The target is a 142-residue sequence from an ATP-dependent DNA helicase of the pearl oyster Pinctada imbricata, possibly a single domain of the protein. The binder is a 113-residue nanobody.

Target sequence: MDDRQMKAQDLALRGHNIVITGQGGTGRTFLIKQLCKDLSKKGTSYAVTSTAGLGATLFGRATTIHKFIGFEDGRHQNNQLLYLIQTDERFLTAKSNILNTDVLIIDEVSMLSSKVLKQIEYVCRGVRKKEKYFGGMQVVLS

Starting nanobody: DVQLVESGGGLVQPGGSLRLSCAASESIAIIFNLAWYRQGPGEQRELVAVINDRGDTKYADSVKGRFTISRDNAKNMVYLLMSNLRPEDTAVYYCNRRVRDPWGQGTQVTVSS

Co-folded model of the target and the binder:
């Protein structure tokens, strides 16, 4: 792990929202795996949207954005999705994800529309009832 | 936010047993991870044991085989059963779901002959 990777790792472990750039896919995947290992050592819960061989661990969960917030086919507006997450039994997993995840690691964020990212941010604020970005959930974008 | 309150600490002889309890103010059924940490005199806080929502557990090497974490979602309780206690287990014990959340007062465990 080079000096830039070590600095990004340190910032992420300190709770900063970060964007991981400048490496090929193999380098970013390695950094994400190392971050997940270190988060686990600290007892920090995390979710990863990668399919790049990152498995669920005791403190971590592999997921998709769709599964994380219950985003079906994009049919719901922001306030309707938030209402469903707060009230509907079909969305209990999404509610649990948002309330219990300390760090959301979004791999390949360039494939994610800004609309979806804004929707995630909106529902996180609503469910966690905090006005900070993402309701105070840390986000790591890769 | 879920409030977590630790209890059950005390003075115990080496080789003794003690069960710590952690009471939650809200349902823990939807909480992924619940963990016990401890901080000895002049030491940094360390993870002792963790249990996830599937019942999987992990222990610090120093307590493996002697401590058992459990959760009772129906009672909103987390427990730490400590057996064969040693003087080095002396610490304030904390229950938490997020290392980044505020820590409670903890419960003191003192192992002394």
């Amino acid at each position: 792990m080079d000096d830039r990777q070590m600095k990004a790792q340190d910032l992420a472990l300190r709770g900063h929202n970060i964007v991981i750039t400048g490496q090929g896919g193999t380098g970013r995947t390695f950094l994400i795996k190392q971050l997940c290992k270190d988060l686990s050592k600290k007892g920090t819960s995390y979710a990863v949207t990668s399919t790049a061989g990152l498995g669920a661990t005791l403190f971590g969960r592999a997921t998709t954005i769709h599964k994380f917030i219950g985003f079906e086919d994009g049919r719901h507006q922001n306030n309707q999705l938030l209402y469903l997450i707060q009230t509907d039994e079909r969305f209990l997993t999404a509610k649990s994800n948002i309330l219990n995840t300390d760090v959301l690691i979004i791999d390949e964020v360039s494939m994610l529309s800004s609309k979806v990212l804004k929707q995630i941010e909106y529902v996180c604020r609503g469910v966690r009832k905090k006005e900070k970005y993402f309701g105070g959930m840390q986000v790591v974008l890769s | 936010d879920v409030q977590l309150v630790e209890s059950g600490g005390g003075l115990v002889q080496p080789g003794g047993s003690l069960r710590l309890s952690c009471a939650a103010s809200e349902s823990i059924a939807i909480i992924f991870n619940l963990a016990w940490y401890r901080q000895g005199p002049g030491e940094q806080r360390e993870l002792v044991a963790v249990i996830n929502d599937r019942g999987d557990t992990k222990y610090a090497d120093s307590v493996k085989g002697r401590f058992t974490i459990s959760r009772d979602n129906a009672k909103n309780m987390v427990y730490l059963l400590m057996s064969n206690l040693r003087p080095e287990d002396t610490a304030v014990y904390y229950c938490n779901r997020r290392v980044r959340d505020p820590w409670g007062q903890g419960t003191q465990v003192t192992v002394s002959s």

The target site combines loop residues (Gly43, Thr44, Leu58, Phe59, Asp102, Lys130) with helical ones (Lys42, Leu99, Asn100, Arg128). Both chains are numbered sequentially, without an antibody numbering scheme.

All structures and binding effects here are computed predictions, and none was measured. Each step modified the reference, meaning the best design so far, and was compared with it.

## Step 1: I30N+F32P+V99R

In the nanobody's CDR1, Ile30 made backbone hydrogen bonds to target Ser96 and Asn100, while Phe32 lay against Arg61, Ser96, Asn97 and Asn100. Val99 in CDR3 rested on target Gly43 and Thr44. The variant was predicted to bind worse, and had no reliable placement. Proline may have distorted CDR1, though any of the substitutions could be responsible.

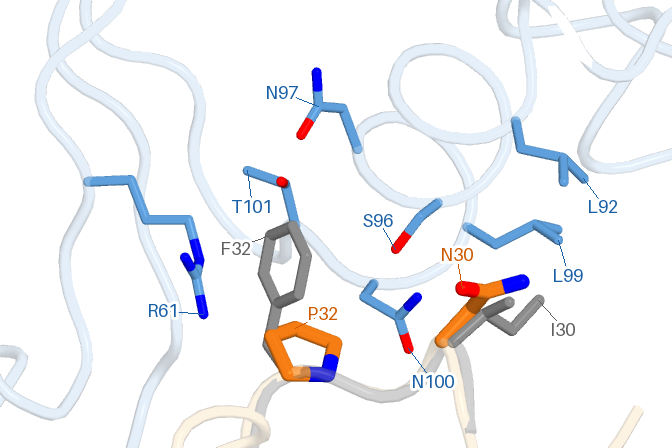
F32P and I30N overlaid on the reference pose near target Arg61, Ser96 and Asn100, with old side chains gray, new ones orange and target residues blue. Only one of the repeated predictions is pictured each time, with dashes for its possible hydrogen bonds; the text goes by what most predictions agree on, which may be fewer bonds.

## Step 2: F32L+N33D+N52D

Beside Phe32, nanobody Asn33 hydrogen-bonded to the backbone of target Leu58, a residue that Asn52 in CDR2 also touched. Predicted affinity fell, with no dependable complex. Aspartate cannot donate hydrogen bonds as asparagine does, and two charges beside a leucine may have been costly.

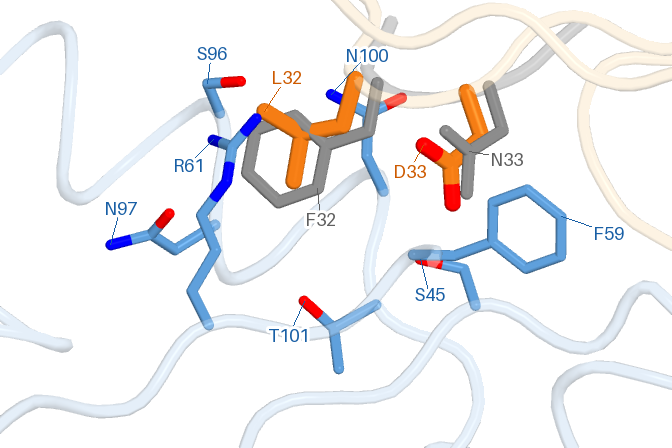
F32L and N33D with target Phe59, Arg61 and Asn100.

## Step 3: F32Y+D56I+V99Y

Tyrosines replaced Phe32 and Val99 at their contacts, and isoleucine replaced CDR2's Asp56, which only grazed target Leu58. The combination was predicted to be harmful. Its binding mode was uncertain, leaving the cause open.

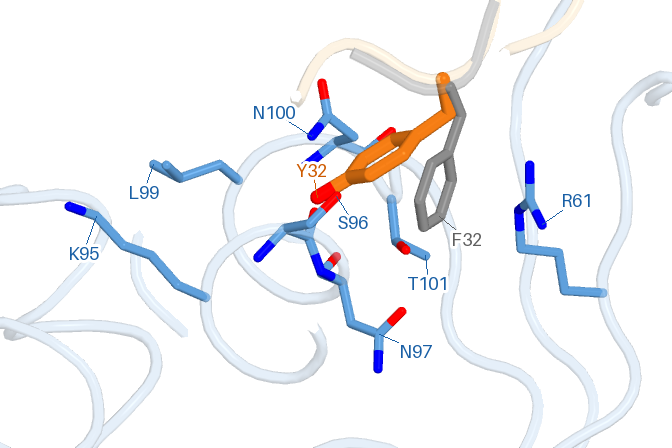
F32Y overlaid on the reference pose near target Arg61, Ser96 and Asn100.

## Step 4: F32D+R97N+R98K

Along with Phe32, two CDR3 arginines changed. Arg97 brushed target Leu99 and Asn100, while Arg98 formed a salt bridge with Asp102 and a hydrogen bond to the Leu99 backbone. These substitutions were predicted to diminish binding, and the model found no convincing fit. Lysine keeps the charge but may not reproduce arginine's hydrogen bonds.

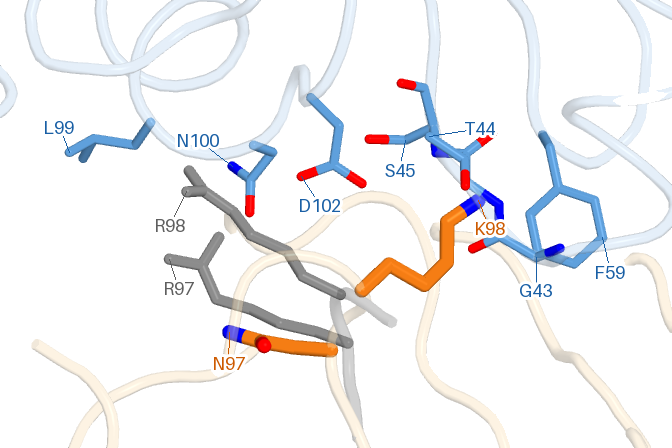
R98K and R97N overlaid on the reference pose near target Leu99, Asn100 and Asp102.

## Step 5: F32Q

Here Phe32 alone changed, giving up the ring that lay between target Arg61 and Asn100. Predicted affinity dropped and the pose became unreliable. In this background, the interface probably depended on that ring's packing.

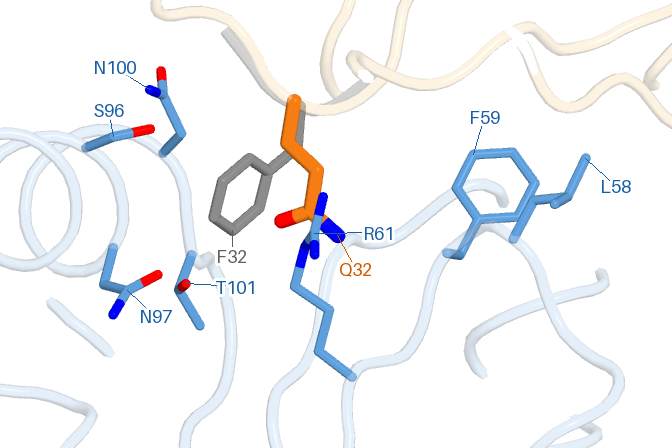
F32Q with target Arg61, Ser96 and Asn100.

## Step 6: I30T+F32L+N33S

Three CDR1 residues shrank, at positions that touched target Ser96, Asn100, Arg61 and Leu58. The design was predicted to bind worse and did not dock convincingly. Shorter side chains at 32 and 33 may have fallen short of their partners.

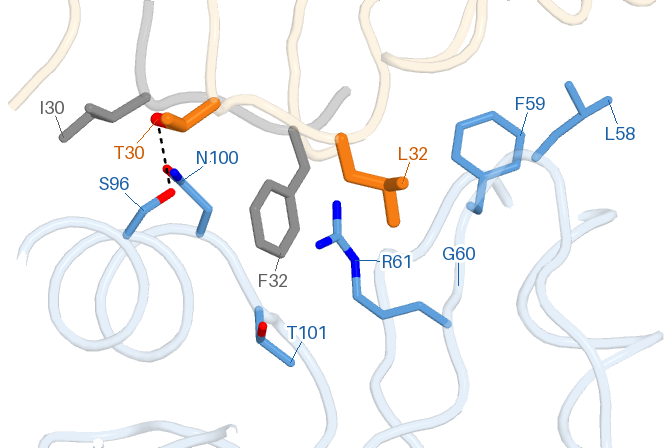
F32L and I30T with target Arg61, Ser96 and Asn100.

## Step 7: A29P+R54Q+V99Y

Ala29 in CDR1 had no lasting contact, Arg54 in CDR2 sat near the like-charged target Arg61, and Val99 lay on Gly43 and Thr44. The set was predicted to be harmful, with no trustworthy pose. Any relief of repulsion may have been outweighed by the rigid proline or bulky tyrosine.

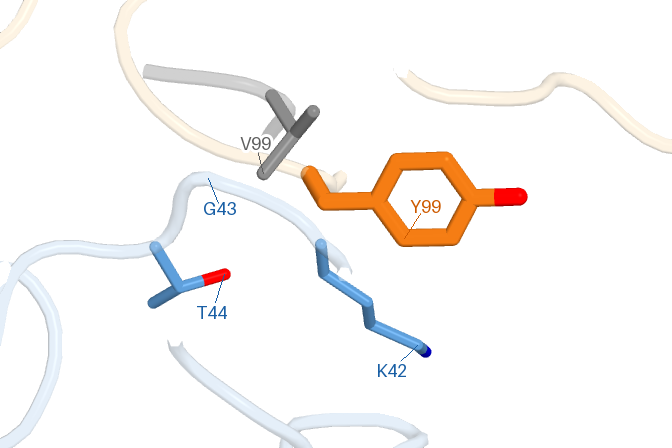
V99Y with target Lys42, Gly43 and Thr44.

## Step 8: I31T+V50I+R97M

Ile31 in CDR1 skimmed target Asn100, Val50 in CDR2 leaned on Leu58 and Phe59, and Arg97 lightly touched Leu99 and Asn100. This variant was predicted to bind better and became the reference.

Thr31 now pressed on target Asn100, Ile50 met Gly43 and Phe59, and Met97 made only faint contact with Ser45 and Asn100. Nanobody Asn33 moved its hydrogen bond to the Phe59 backbone, and framework Tyr37 gained one to the Gly43 backbone. Removing a positive charge near this basic surface may have helped, but the substitutions were not separated.

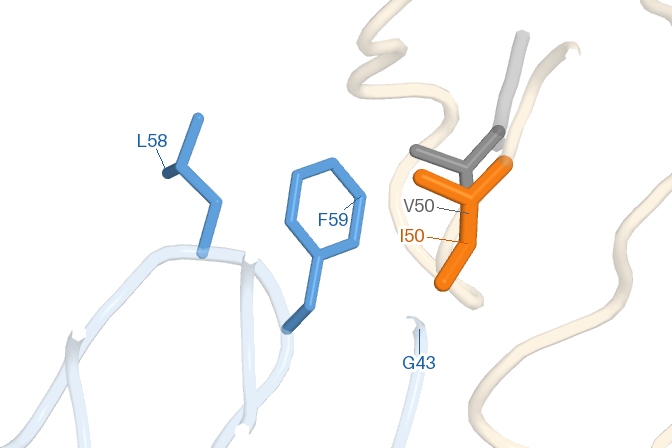
V50I with target Gly43, Leu58 and Phe59.

## Step 9: F32Q+R54T+T57F

Phe32 now covered target Phe59, Gly60 and Arg61, while Arg54 and Thr57 in CDR2 just reached Leu58 and Phe59, respectively. Predicted affinity fell sharply, and no credible complex emerged. Losing the ring may again have mattered, though the CDR2 changes could share the blame.

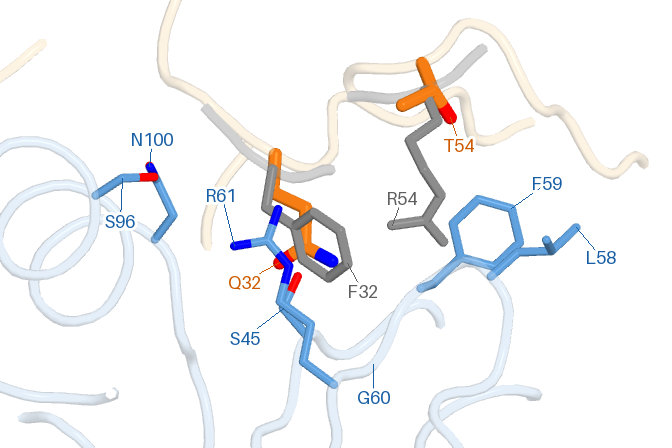
F32Q and R54T with target Leu58, Phe59 and Arg61.

## Step 10: T31I

Nanobody Thr31, which sat against target Asn100, returned to isoleucine. This was predicted to boost binding greatly, and the variant became the reference.

Ile31 contacted both Leu99 and Asn100, and the backbones of nanobody Phe32 and Asn33 gained hydrogen bonds to Asn100. A larger nonpolar side chain probably suits Leu99 better. That suggests step 8 owed its gain to V50I, R97M or both.

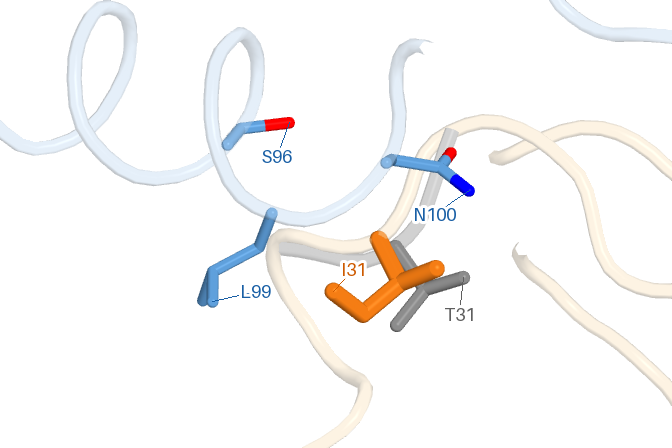
T31I with target Ser96, Leu99 and Asn100.

## Step 11: N33I+N52F+R98D

Nanobody Asn33 hydrogen-bonded to target Ser45 and the Phe59 backbone, and Asn52 to the Leu58 backbone. Arg98 bonded to the Leu99 backbone, close to the positive Arg128 and Lys130. The variant was predicted to bind far worse, without a settled pose. An acid at 98 might seem suited to those charges, but the nonpolar replacements at 33 and 52 could not supply side-chain hydrogen bonds.

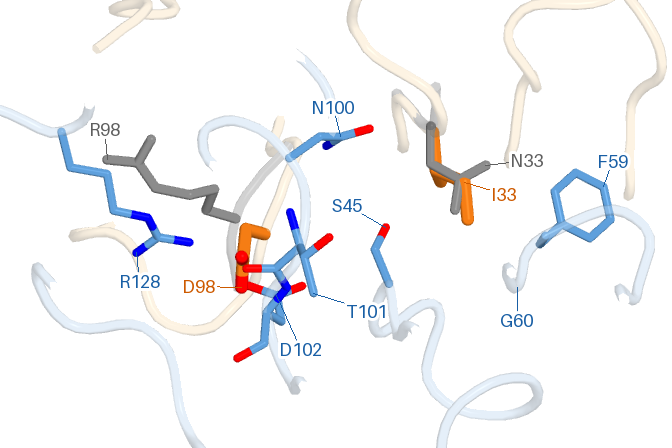
R98D and N33I overlaid on the reference pose near target Ser45, Phe59 and Arg128.

## Step 12: N33L+I50A+I51L

Asn33 changed together with Ile50, which rested on target Gly43 and Phe59, and Ile51, which hardly met Phe59. Together they were predicted to be very harmful, and placement was uncertain. Lost hydrogen bonds and thinner packing around Phe59 are plausible causes.

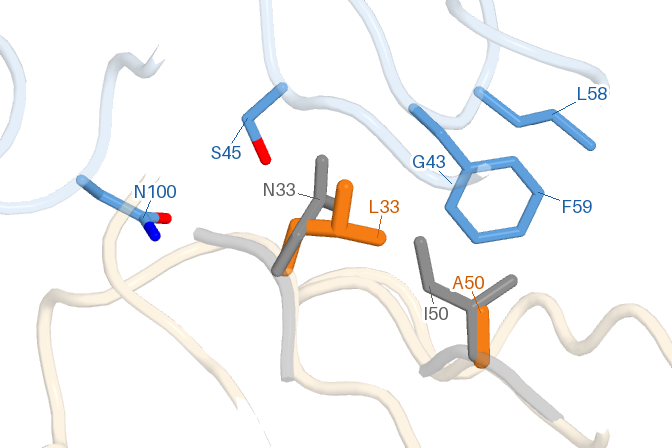
N33L and I50A overlaid on the reference pose near target Gly43, Ser45 and Phe59.

## Step 13: I31F+D53Q+R98Q

Ile31 nestled against target Leu99 and Asn100, Asp53 in CDR2 grazed Arg61, and Arg98 lay along Leu99 and Arg128. Predicted affinity dropped steeply, with no reliable docking. Phenylalanine may have been too large, or glutamine too short to stand in for Arg98.

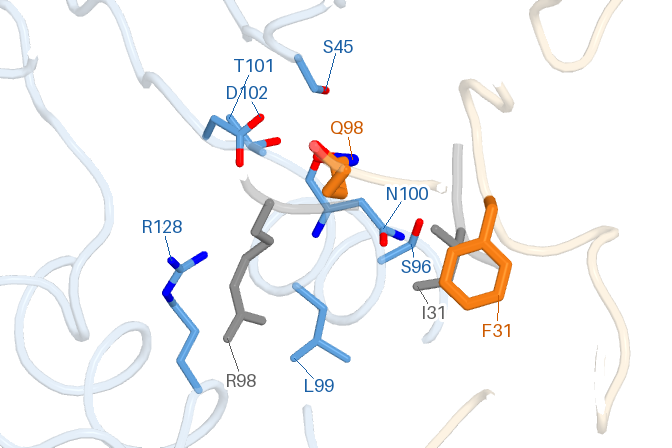
R98Q and I31F with target Leu99, Asn100 and Arg128.

## Step 14: F32Q+I50V+M97W

Phe32 spanned target Phe59 to Arg61, Ile50 touched Gly43 and Phe59, and Met97 lay on Leu99 with a backbone hydrogen bond to Asn100. The trio was predicted to be helpful and became the reference.

Trp97 packed against target Leu99 and Asn100, Gln32 rested on Asn100 and kept its backbone hydrogen bond, and Val50 covered Leu58 and Phe59. This design differed from the step 5 variant only by tryptophan in place of arginine at 97. The broad, uncharged ring probably supplied enough packing to make Phe32 dispensable.

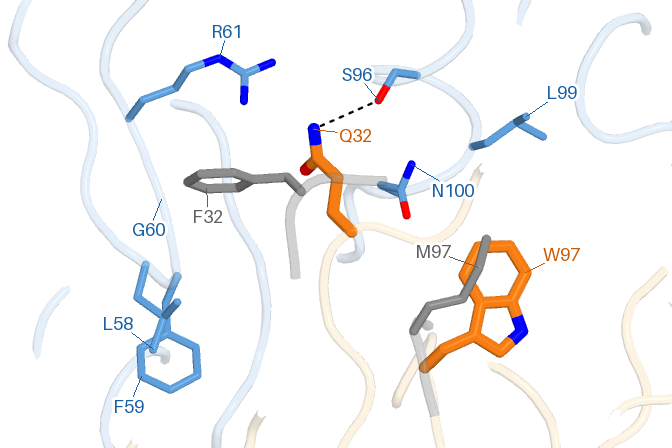
F32Q and M97W with target Phe59, Leu99 and Asn100.

## Step 15: D56I

Nanobody Asp56 had only a glancing contact with target Leu58. Its substitution was predicted to diminish binding severely, and left no dependable pose. So light a contact does not explain the loss, though the aspartate may have supported the shape of CDR2.

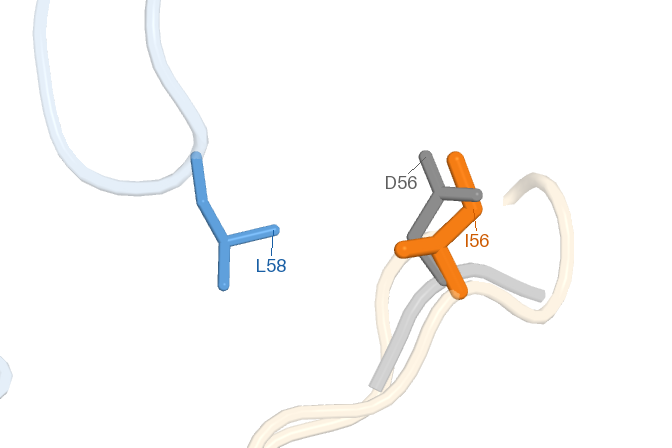
D56I overlaid on the reference pose near target Leu58.

## The final design and the target's preferences

The step 14 design was the best overall, predicted to bind far better than the start and with a confidently modelled interface. Its only net substitutions were F32Q+R97W.

Final nanobody: DVQLVESGGGLVQPGGSLRLSCAASESIAIIQNLAWYRQGPGEQRELVAVINDRGDTKYADSVKGRFTISRDNAKNMVYLLMSNLRPEDTAVYYCNWRVRDPWGQGTQVTVSS

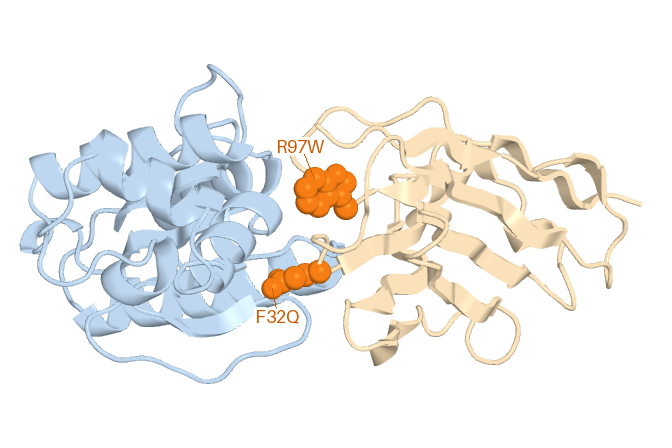
The final complex, with the target pale blue, the nanobody pale orange and side chains that differ from the start as orange spheres.

The predictions favor nonpolar packing around target Leu99 and Asn100, with isoleucine rather than threonine at nanobody position 31 and tryptophan rather than arginine at 97. Glutamine at 32 appeared in an improved design only alongside Trp97. At target Leu58 and Phe59, they favor valine or isoleucine at 50 and a hydrogen-bonding asparagine at 33.

In CDR3, nanobody Arg98 bonded to the target's Leu99 backbone, Val99 met Thr44 and Asp102, and Arg100 bonded to Gln138. Every replacement of Asn33, Asn52, Arg98 or Val99 came in a design predicted to bind worse, although always with other changes. The predictions argue for keeping those residues, and against putting isoleucine in place of Asp56, however little that residue touches the target.